Stepwise substitutions in an antibody Fv against a DUF4286 domain-containing protein from Bacteroidales

The target is a DUF4286 domain-containing protein from Bacteroidales; the sequence used may be one domain of it. The binder is an antibody Fv, a VH paired with a VL. All structures here are computed models, and every statement about binding derives from a score predicted for the interface, not from an experiment. Whether any of these designs binds in reality is unknown.

Target sequence: MLIFNITYLVSDKVRAPWLTWVREQHIPFMLNSNYFTQPQLARVITSAEQEGTSFSVQFRVEDMRTLKLWNQEFSAEFKEECSRQFGSEVVFFTTVLDLIDHN

Starting design: VH: EVQLVESGPGLVKPSETLSLTCTVSRFSGGSYIVTWIRQPPGKGLEWIGGILDSGRTFYSSWAKSRVTISVDTSKNQFSLKLSSVTAADTAVYYCARADDENSGTPFALDLWGQGTLVTVSS VL: DIQMTQSPSSLSASVGDRVTITCQSIKSLIGMALGWYQQKPGKAPKLLIYEMFFLASGVPSRFSGSGSGTDFTLTISSLQPEDFATYYCAGFEFESQTGTFGQGTKVEIK

Backbone model:
């Protein structure tokens, strides 16, 4: 079982519409692929030395093979959906974690 | 096809300001970040900072007090200014960015300039 | 700023060997944009791996990335003559909004 984590760096200018978008469009888009479950949205606590707010959007995915299948099928749309709406006011990157302790 | 070219003086005197320009060969229409990296001769890569086309900047902690990164989108130009230089600032300076396919992932630097050597010497 | 420690600093290997280079962070890898770069003498770095395990366009499938906890690893499954170079891990840490490179690993052909 893996965690697919998306870290968004969101400018103050677009924070409110981004929070609406992530809840109403992005998370449903990810779940509708049927590869991901258990969405979590959190604000990242930062040192606040630079402008903007950091958010983490996390999903569970079964294994690396499943994540690679999702990537082959959906990666282009996944990368484009945020930039189409917010341009460079929102940037992001992904991290994959192996879930060691679960149950 | 997008290309990046670094330009500026190859020689800078101690205590002066190093000034470099990164020119992007064509407008791509996507969102992207331009990142500045340097490499002292015979040494490793050092991340300096980056700028989005919106003007939002990111700096390494050492760079915050000495470095200004800026953009002129009308000229497709990104600038680096490094103040109060010493011999330790002698390096090859690179600009780099994500490809248009990676516009939402500014840290995947798959387009690099050739680099320009800047020597700090009297 | 984050600190990333690469090991080994250099290695010598034969064509066909499996090569592993490790980058260790002081902090958990969650919240870091992680990548691997290859650099040959006199050339700009080339992106190999981005976001821990995604292969960059045009990079041979013998290259792979992985990570667990604080360790971020590049593997070359079967070393080729064109693979001797210096390899750098890179990370951008979201909490501090800063980037860093590891010190590099020089891979030499035996």
């Amino acid at each position: 079982m893996l965690i697919f984590n998306i870290t968004y760096l969101v400018s103050d200018k677009v924070r409110a519409p981004w929070l609406t978008w992530v809840r109403e469009q992005h998370i449903p888009f990810m779940l509708n692929s049927n590869y991901f479950t258990q969405p979590q949205l959190a604000r990242v606590i930062t040192s606040a030395e630079q402008e903007g707010t950091s958010f983490s959007v996390q999903f569970r995915v079964e294994d690396m093979r499943t994540l690679k299948l999702w990537n082959q099928e959906f990666s282009a749309e996944f990368k484009e959906e945020c930039s189409r709406q917010f341009g460079s006011e929102v940037v992001f990157f992904t991290t994959v974690l192996d879930l060691i302790d679960h149950n | 096809e997008v290309q990046l070219v670094e330009s500026g003086p190859g020689l800078v005197k101690p205590s002066e300001t190093l000034s470099l320009t990164c020119t992007v060969s064509r407008f791509s229409g996507g969102s992207y970040i331009v990142t500045w990296i340097r490499q002292p001769p015979g040494k490793g890569l050092e991340w300096i900072g980056g700028i989005l086309d919106s003007g939002r900047t990111f700096y390494s902690s050492w760079a915050k007090s000495r470095v200004t990164i800026s953009v002129d989108t009308s000229k497709n130009q990104f600038s680096l200014k490094l103040s109060s230089v010493t011999a330790a600032d002698t390096a090859v300076y690179y600009c780099a960015r994500a490809d248009d396919e990676n516009s939402g992932t500014p840290f995947a630097l798959d387009l690099w300039g050739q680099g320009t050597l800047v020597t700090v010497s009297s | 700023d984050i600190q990333m420690t690469q090991s080994p600093s250099s290695l010598s290997a034969s064509v066909g060997d499996r090569v592993t280079i490790t980058c260790q962070s002081i902090k958990s890898l969650i919240g870091m944009a992680l990548g691997w770069y290859q650099q040959k003498p006199g050339k700009a770095p080339k992106l190999l791996i981005y976001e821990m395990f995604f292969l960059a366009s045009g990079v041979p499938s013998r290259f792979s990335g992985s990570g667990s906890g604080t360790d971020f690893t590049l593997t070359i499954s079967s070393l080729q003559p064109e693979d001797f170079a210096t390899y750098y891990c890179a990370g951008f840490e979201f909490e501090s909004q800063t980037g860093t490179f590891g010190q590099g690993t020089k891979v030499e052909i035996k």

Residues are numbered sequentially along each chain, not by an antibody scheme. In the starting model, VH and VL share the target strand V90 to L97. VH covers its first part: G104 pairs backbone to backbone with target F92, while T105, P106 and F107 lie along V91 to F93. CDR-H2 reaches target L9, E51 and S88. VL takes the later part, where E51 hydrogen-bonds to target T94 and F53 rests on M64 and V96. VL F54 touches N71 on a neighboring helix, and F94 sits among T7, Y8, L9, S54 and F93. This design is the first baseline. Each design below is compared with the baseline of the moment, which is replaced only when predicted binding improves.

1. The first design carries two CDR-L3 substitutions, VL Q97->N and T98->I. Predicted binding is essentially unchanged, and the baseline stays. Q97 contacts target L9 and Q50; the shorter N97 only grazes them. Residue 98 has no steady target contact with either side chain. VL F94 gains a backbone hydrogen bond to Q50, which may offset the weaker contact at 97.

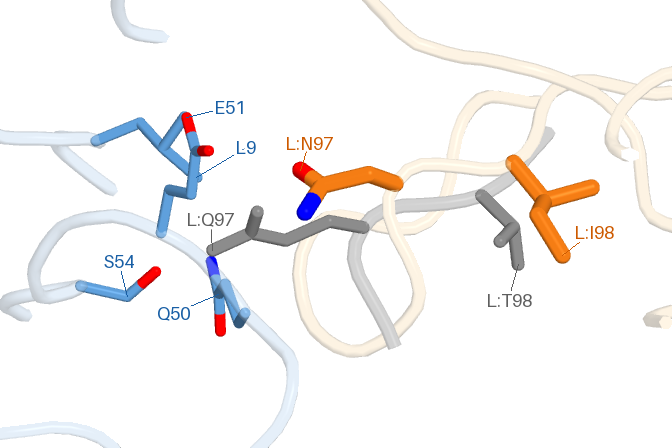
VL Q97->N and T98->I near target L9, Q50, E51 and S54, with the old side chain in gray, the new one in orange and target residues in blue. Dashes in these pictures mark polar contacts in a single prediction; the text counts only contacts that most of the models share.

2. This design combines VH G104->M in CDR-H3 with VL F54->L in CDR-L2. It is inferior to the baseline by the score, and the baseline is kept. The model does not settle into a reliable arrangement, so no new contacts can be read. In the baseline, G104 pairs through its backbone with target F92, and F54 lies on N71. A likely reason is that a bulky methionine crowds the close approach glycine allows, but the two substitutions are not separated.

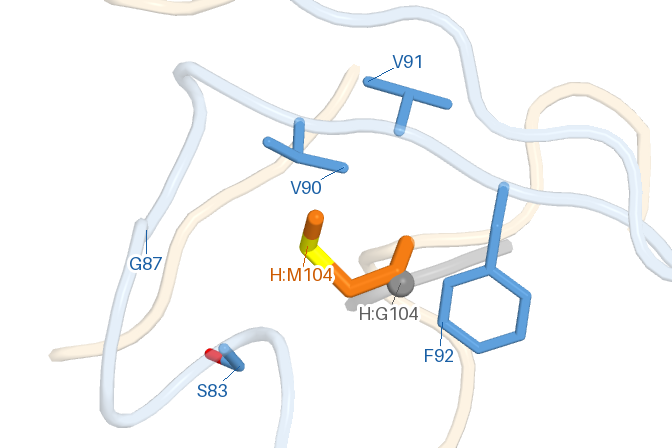
VH G104->M near target S83, G87, V90, V91 and F92.

3. Four VL substitutions are made together: M32->V and A33->M in CDR-L1, E51->Q and M52->T in CDR-L2. Predicted binding is reduced, so the baseline stands. The new pose is too uncertain to interpret. Before the change, A33 sits against target F93, E51 hydrogen-bonds to the side chain and backbone of T94, and M32 and M52 make only light contact. The larger side chain at 33 may crowd F93, though any of the four could be responsible.

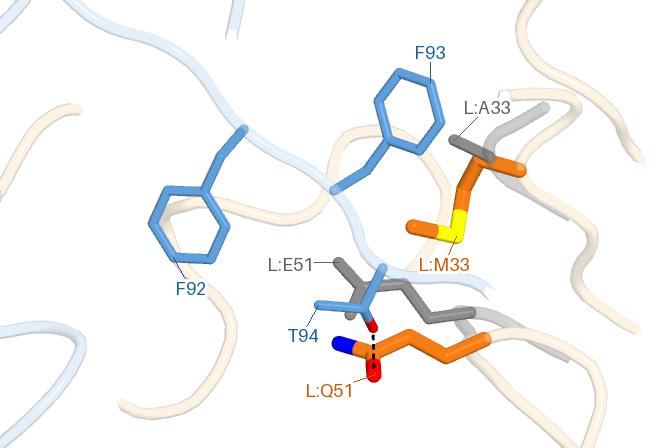
VL E51->Q and A33->M near target F92, F93 and T94.

4. Here VH S54->K (CDR-H2) and P106->I (CDR-H3) join VL E51->L (CDR-L2) and E95->S (CDR-L3). The design is predicted to destabilize the complex relative to the baseline, which is retained. Again the model gives no dependable contacts. In the baseline, P106 rests on target V91 and E51 hydrogen-bonds to T94, while S54 and E95 lie at the margins. Leucine's side chain cannot form those hydrogen bonds, a plausible part of the loss, but the effect cannot be divided among the four.

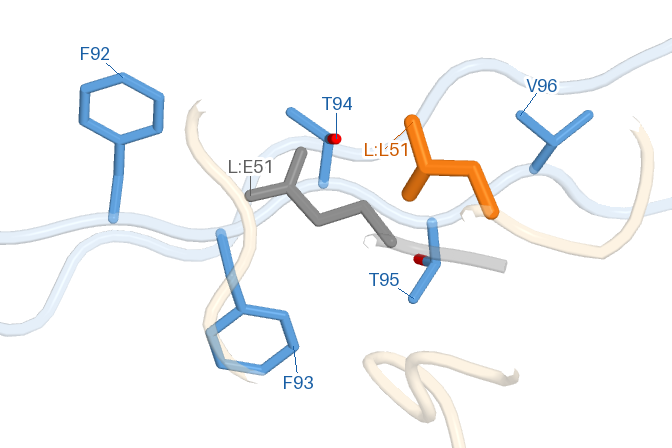
VL E51->L near target F92, F93, T94, T95 and V96.

5. This design contains VH D53->N (CDR-H2) and T105->V (CDR-H3), with VL Y50->F (framework) and F54->R (CDR-L2). By the score it is inferior, and the baseline does not change. No trustworthy pose emerges. The baseline has D53 hydrogen-bonded to target S88, Y50 to K79, T105 against F92 and F54 against N71. Exchanging an aromatic ring for a charged chain at 54 may contribute; the other three remain equally untested alone.

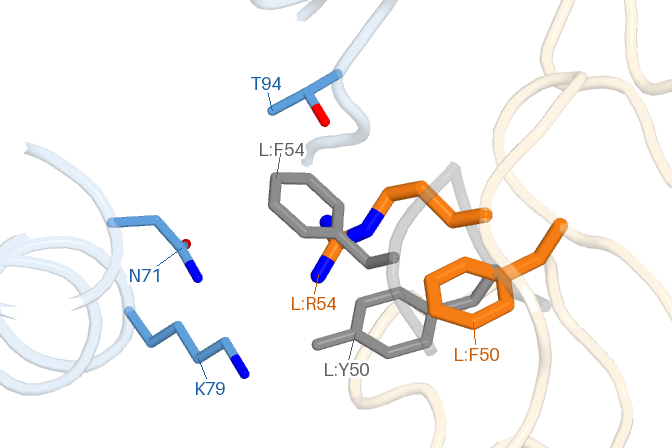
VL F54->R and Y50->F near target N71, K79 and T94.

6. VH R56->Q in CDR-H2 is paired with VL G31->P in CDR-L1. Predicted binding is about the same, and the baseline is kept. R56 touches target L9 and forms both a salt bridge and a hydrogen bond with E51; uncharged Q56 leaves only loose contact. P31, like G31, stays peripheral. VL I30 loses its contact with L97, while VL Q97 gains a hydrogen bond to the backbone of E51. The inference is that the salt bridge adds little here, or that the new hydrogen bond compensates.

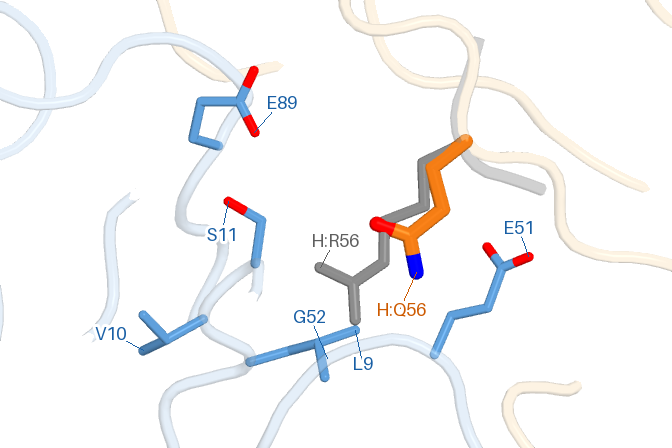
VH R56->Q near target L9, V10, S11, E51, G52 and E89.

7. Two neighboring CDR-L2 residues change: VL F53->H and F54->Y. The score shows no real difference, leaving the baseline in place. H53 keeps the contacts of F53 with target M64 and V96. Y54 still lies on N71 and adds a hydrogen bond to it. Both replacements are aromatic, which probably explains why the surface is preserved, yet the extra hydrogen bond brings no predicted gain.

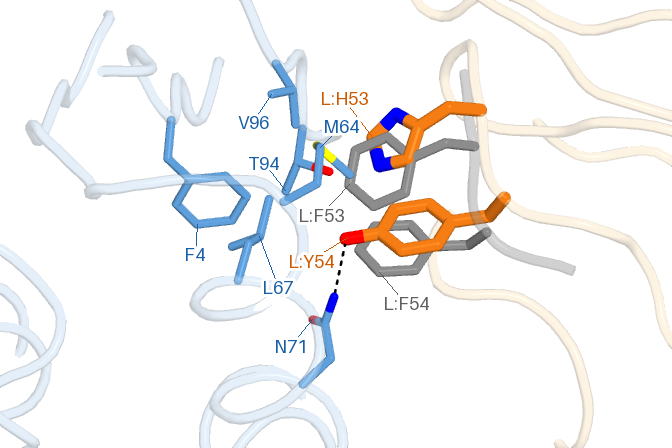
VL F54->Y and F53->H near target F4, M64, L67, N71, T94 and V96.

8. A single CDR-H3 substitution is made, VH S103->P. Predicted binding is improved, and this design becomes the new baseline. S103 only brushes target S83, and P103 is no more engaged, lying loosely near S75 and K79. The gains are next door: VH T105 now also contacts F93, P106 also contacts F92, and VL Y50 hydrogen-bonds to N71. The contacts of residue 103 itself therefore do not explain the result; a shift in the neighboring loop may.

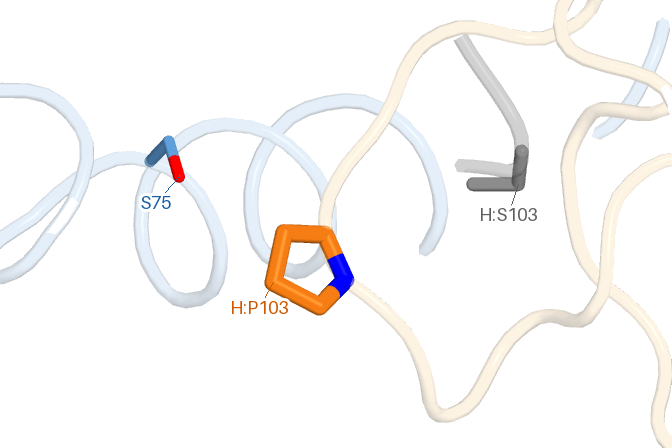
VH S103->P near target S75, with the old binder laid onto the new pose.

9. On this baseline, VH F107->D (CDR-H3) is combined with VL G31->N (CDR-L1), F54->L (CDR-L2) and F94->Y (CDR-L3). The design is far inferior by the score, and the baseline holds. The model offers no reliable contacts. F107 had rested on target V91, F92 and F93, F54 on L67, K68 and N71, and F94 on T7, L9, V44 and F93. Placing a negative charge at 107, against nonpolar residues, is a probable contributor, though not an isolated one.

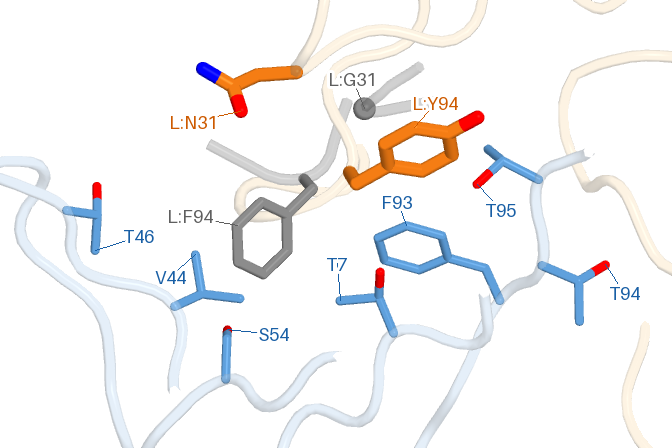
VL F94->Y and G31->N near target T7, V44, T46, S54, F93, T94 and T95.

10. The next design has VH G30->Y (CDR-H1), S54->L (CDR-H2) and T105->F (CDR-H3), plus VL F94->L (CDR-L3). Predicted binding is reduced, and the baseline remains. L94 keeps target T7, V44 and F93 but loses L9 and the backbone hydrogen bond to Q50. L54 gives up a backbone hydrogen bond to S88 for side-chain contact. F105 retains F93 but not F92, and Y30 stays marginal. VH S31, P106 and F107 also lose contacts. This general loosening fits the result without showing which substitution causes it.

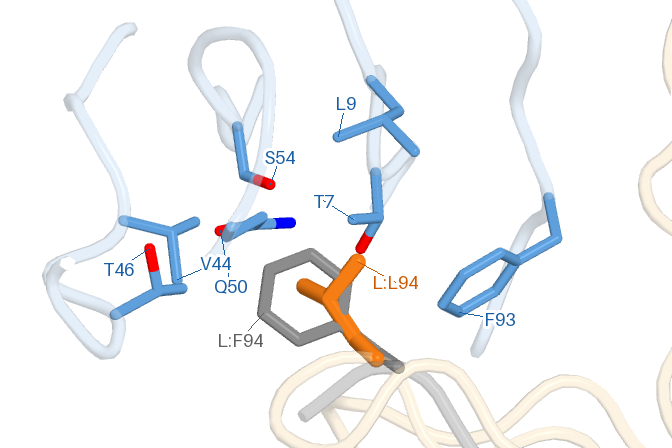
VL F94->L near target T7, L9, V44, T46, Q50, S54 and F93.

11. VH G30->S in CDR-H1 and VL G31->H in CDR-L1 are introduced together. The two designs are predicted to bind equally well, within the resolution of the score, and the baseline stays. S30 skims target E80 and S83, much as G30 skimmed S83, G87 and S88. H31 remains at the edge of F93, as G31 was. Neither position makes firm contact before or after, which likely explains the flat outcome.

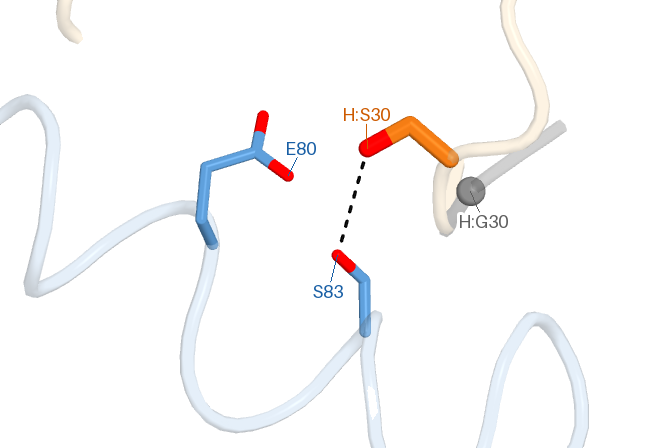
VH G30->S near target E80 and S83.

12. VH P106->L (CDR-H3) is combined with VL G31->H (CDR-L1), F54->W (CDR-L2) and E95->D (CDR-L3). This design is superior by the score and becomes the baseline. L106 touches target L9, V91 and F93 and pairs backbone to backbone with F92. W54 keeps L67, K68 and N71 and adds M64, while D95 holds its hydrogen bonds to S47 and Q50. H31 stays peripheral. The VH R56 salt bridge with E51 disappears, as do the T105 contacts. The larger aromatic surface of W54 may help, but the gain belongs to the set.

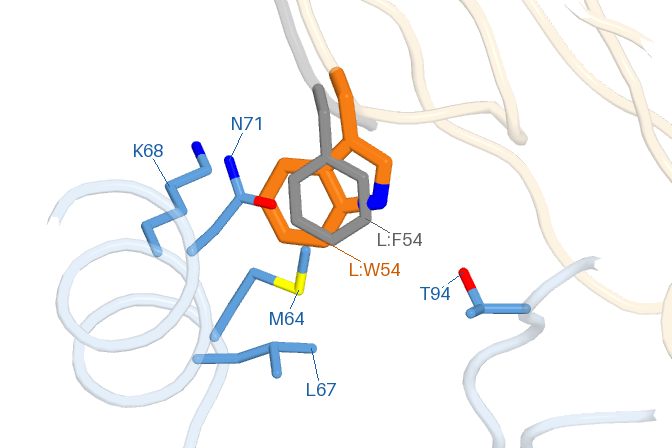
VL F54->W near target M64, L67, K68, N71 and T94.

13. VH T105->R in CDR-H3 is tested alone. Predicted binding is unchanged, and the baseline is retained. T105 lies loosely near target K79 and F92; R105 makes firmer contact with F92. VH F58 regains L9 and VL Q97 gains a hydrogen bond to Q50, but VL Y50 loses its hydrogen bond to K79. These gains and losses plausibly cancel.

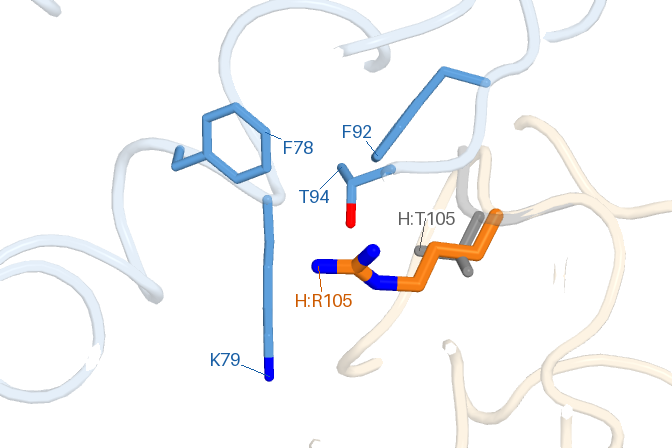
VH T105->R near target F78, K79, F92 and T94.

14. Four substitutions are combined: VH G30->E and S31->T (CDR-H1), T105->N (CDR-H3), and VL D95->S (CDR-L3). The complex is predicted to be strongly destabilized, so the baseline stands. E30 sits close to target E80, and S95 loses the side-chain hydrogen bonds to S47 that D95 made. T31 still engages S88, and N105 contacts F93. VH R56 even recovers its salt bridge with E51. Repulsion between the like charges of E30 and E80 is a reasonable partial explanation, but no single substitution is isolated.

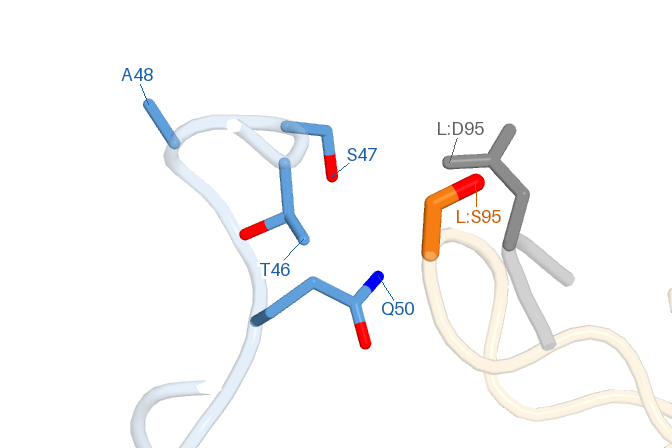
VL D95->S near target T46, S47, A48 and Q50.

15. VH T105->R returns, now with VL F94->I in CDR-L3. The pair is predicted to stabilize the complex, and this design replaces the baseline. R105 again contacts target F92. I94 keeps T7 and F93 but gives up L9, V44, T46, S54 and the backbone hydrogen bond to Q50. Because T105->R alone has no effect on the score, the improvement points to F94->I, at least alongside R105. The contacts do not explain it, since isoleucine makes fewer than phenylalanine.

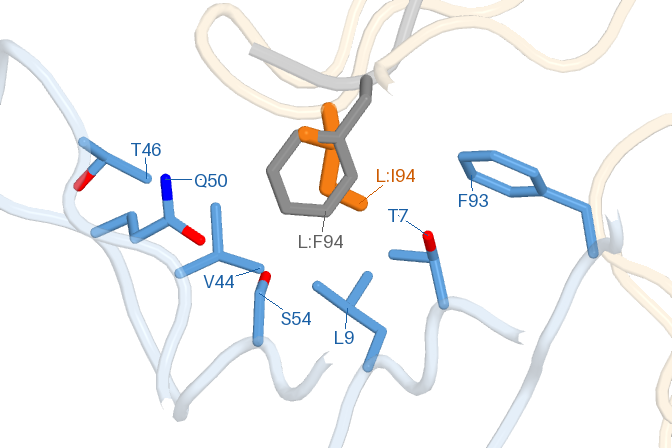
VL F94->I near target T7, L9, V44, T46, Q50, S54 and F93.

The best design overall is the one from paragraph 15, predicted to be far superior to the starting design. It carries VH S103->P, T105->R and P106->L, and VL G31->H, F54->W, F94->I and E95->D.

Final design: VH: EVQLVESGPGLVKPSETLSLTCTVSRFSGGSYIVTWIRQPPGKGLEWIGGILDSGRTFYSSWAKSRVTISVDTSKNQFSLKLSSVTAADTAVYYCARADDENPGRLFALDLWGQGTLVTVSS VL: DIQMTQSPSSLSASVGDRVTITCQSIKSLIHMALGWYQQKPGKAPKLLIYEMFWLASGVPSRFSGSGSGTDFTLTISSLQPEDFATYYCAGFEIDSQTGTFGQGTKVEIK

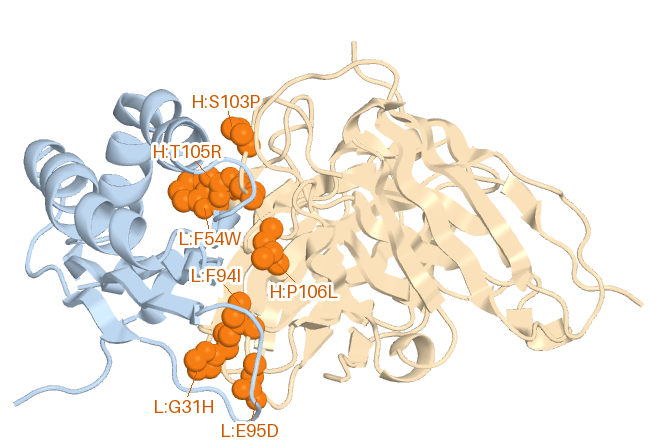
The whole final complex, with the target in pale blue, the binder in pale orange and the side chains that differ from the start as orange spheres.

What this target wants from a binder

The predictions favor a CDR-H3 that follows the target strand around V91 to F93. Glycine at VH 104 pairs with the F92 backbone, and the one design with a larger residue there scores worse, though not on that change alone. Proline at VH 103 is the clearest single gain. Leucine at 106 belongs to an improved set, and F107 is best left nonpolar, since aspartate appears in a strongly losing one. Arginine at 105 is tolerated rather than helpful by itself.

On the VL side, the predictions favor a large aromatic residue at 54, over the target helix containing M64, L67, K68 and N71. Tyrosine is neutral there, tryptophan appears in a gain, and leucine and arginine appear only in losses, always with other changes. Glutamate at VL 51 is worth keeping for its hydrogen bonds to T94; both replacements occur in losing sets. An acidic residue at VL 95 suits S47, whereas serine appears only in losing sets. At VL 94, next to T7 and F93, isoleucine is favored over phenylalanine; leucine and tyrosine occur only in losing combinations.

Some contacts seem dispensable. The salt bridge from VH R56 to target E51 can vanish without a predicted penalty, and so can the hydrogen bond from VL Y50 to K79. VL 31 accepts histidine, but its own effect looks small. The main things to avoid are negative charge at VH 30, near target E80, and charge set against the nonpolar strand. Both cautions rest on combined substitutions, so they are best tested one at a time.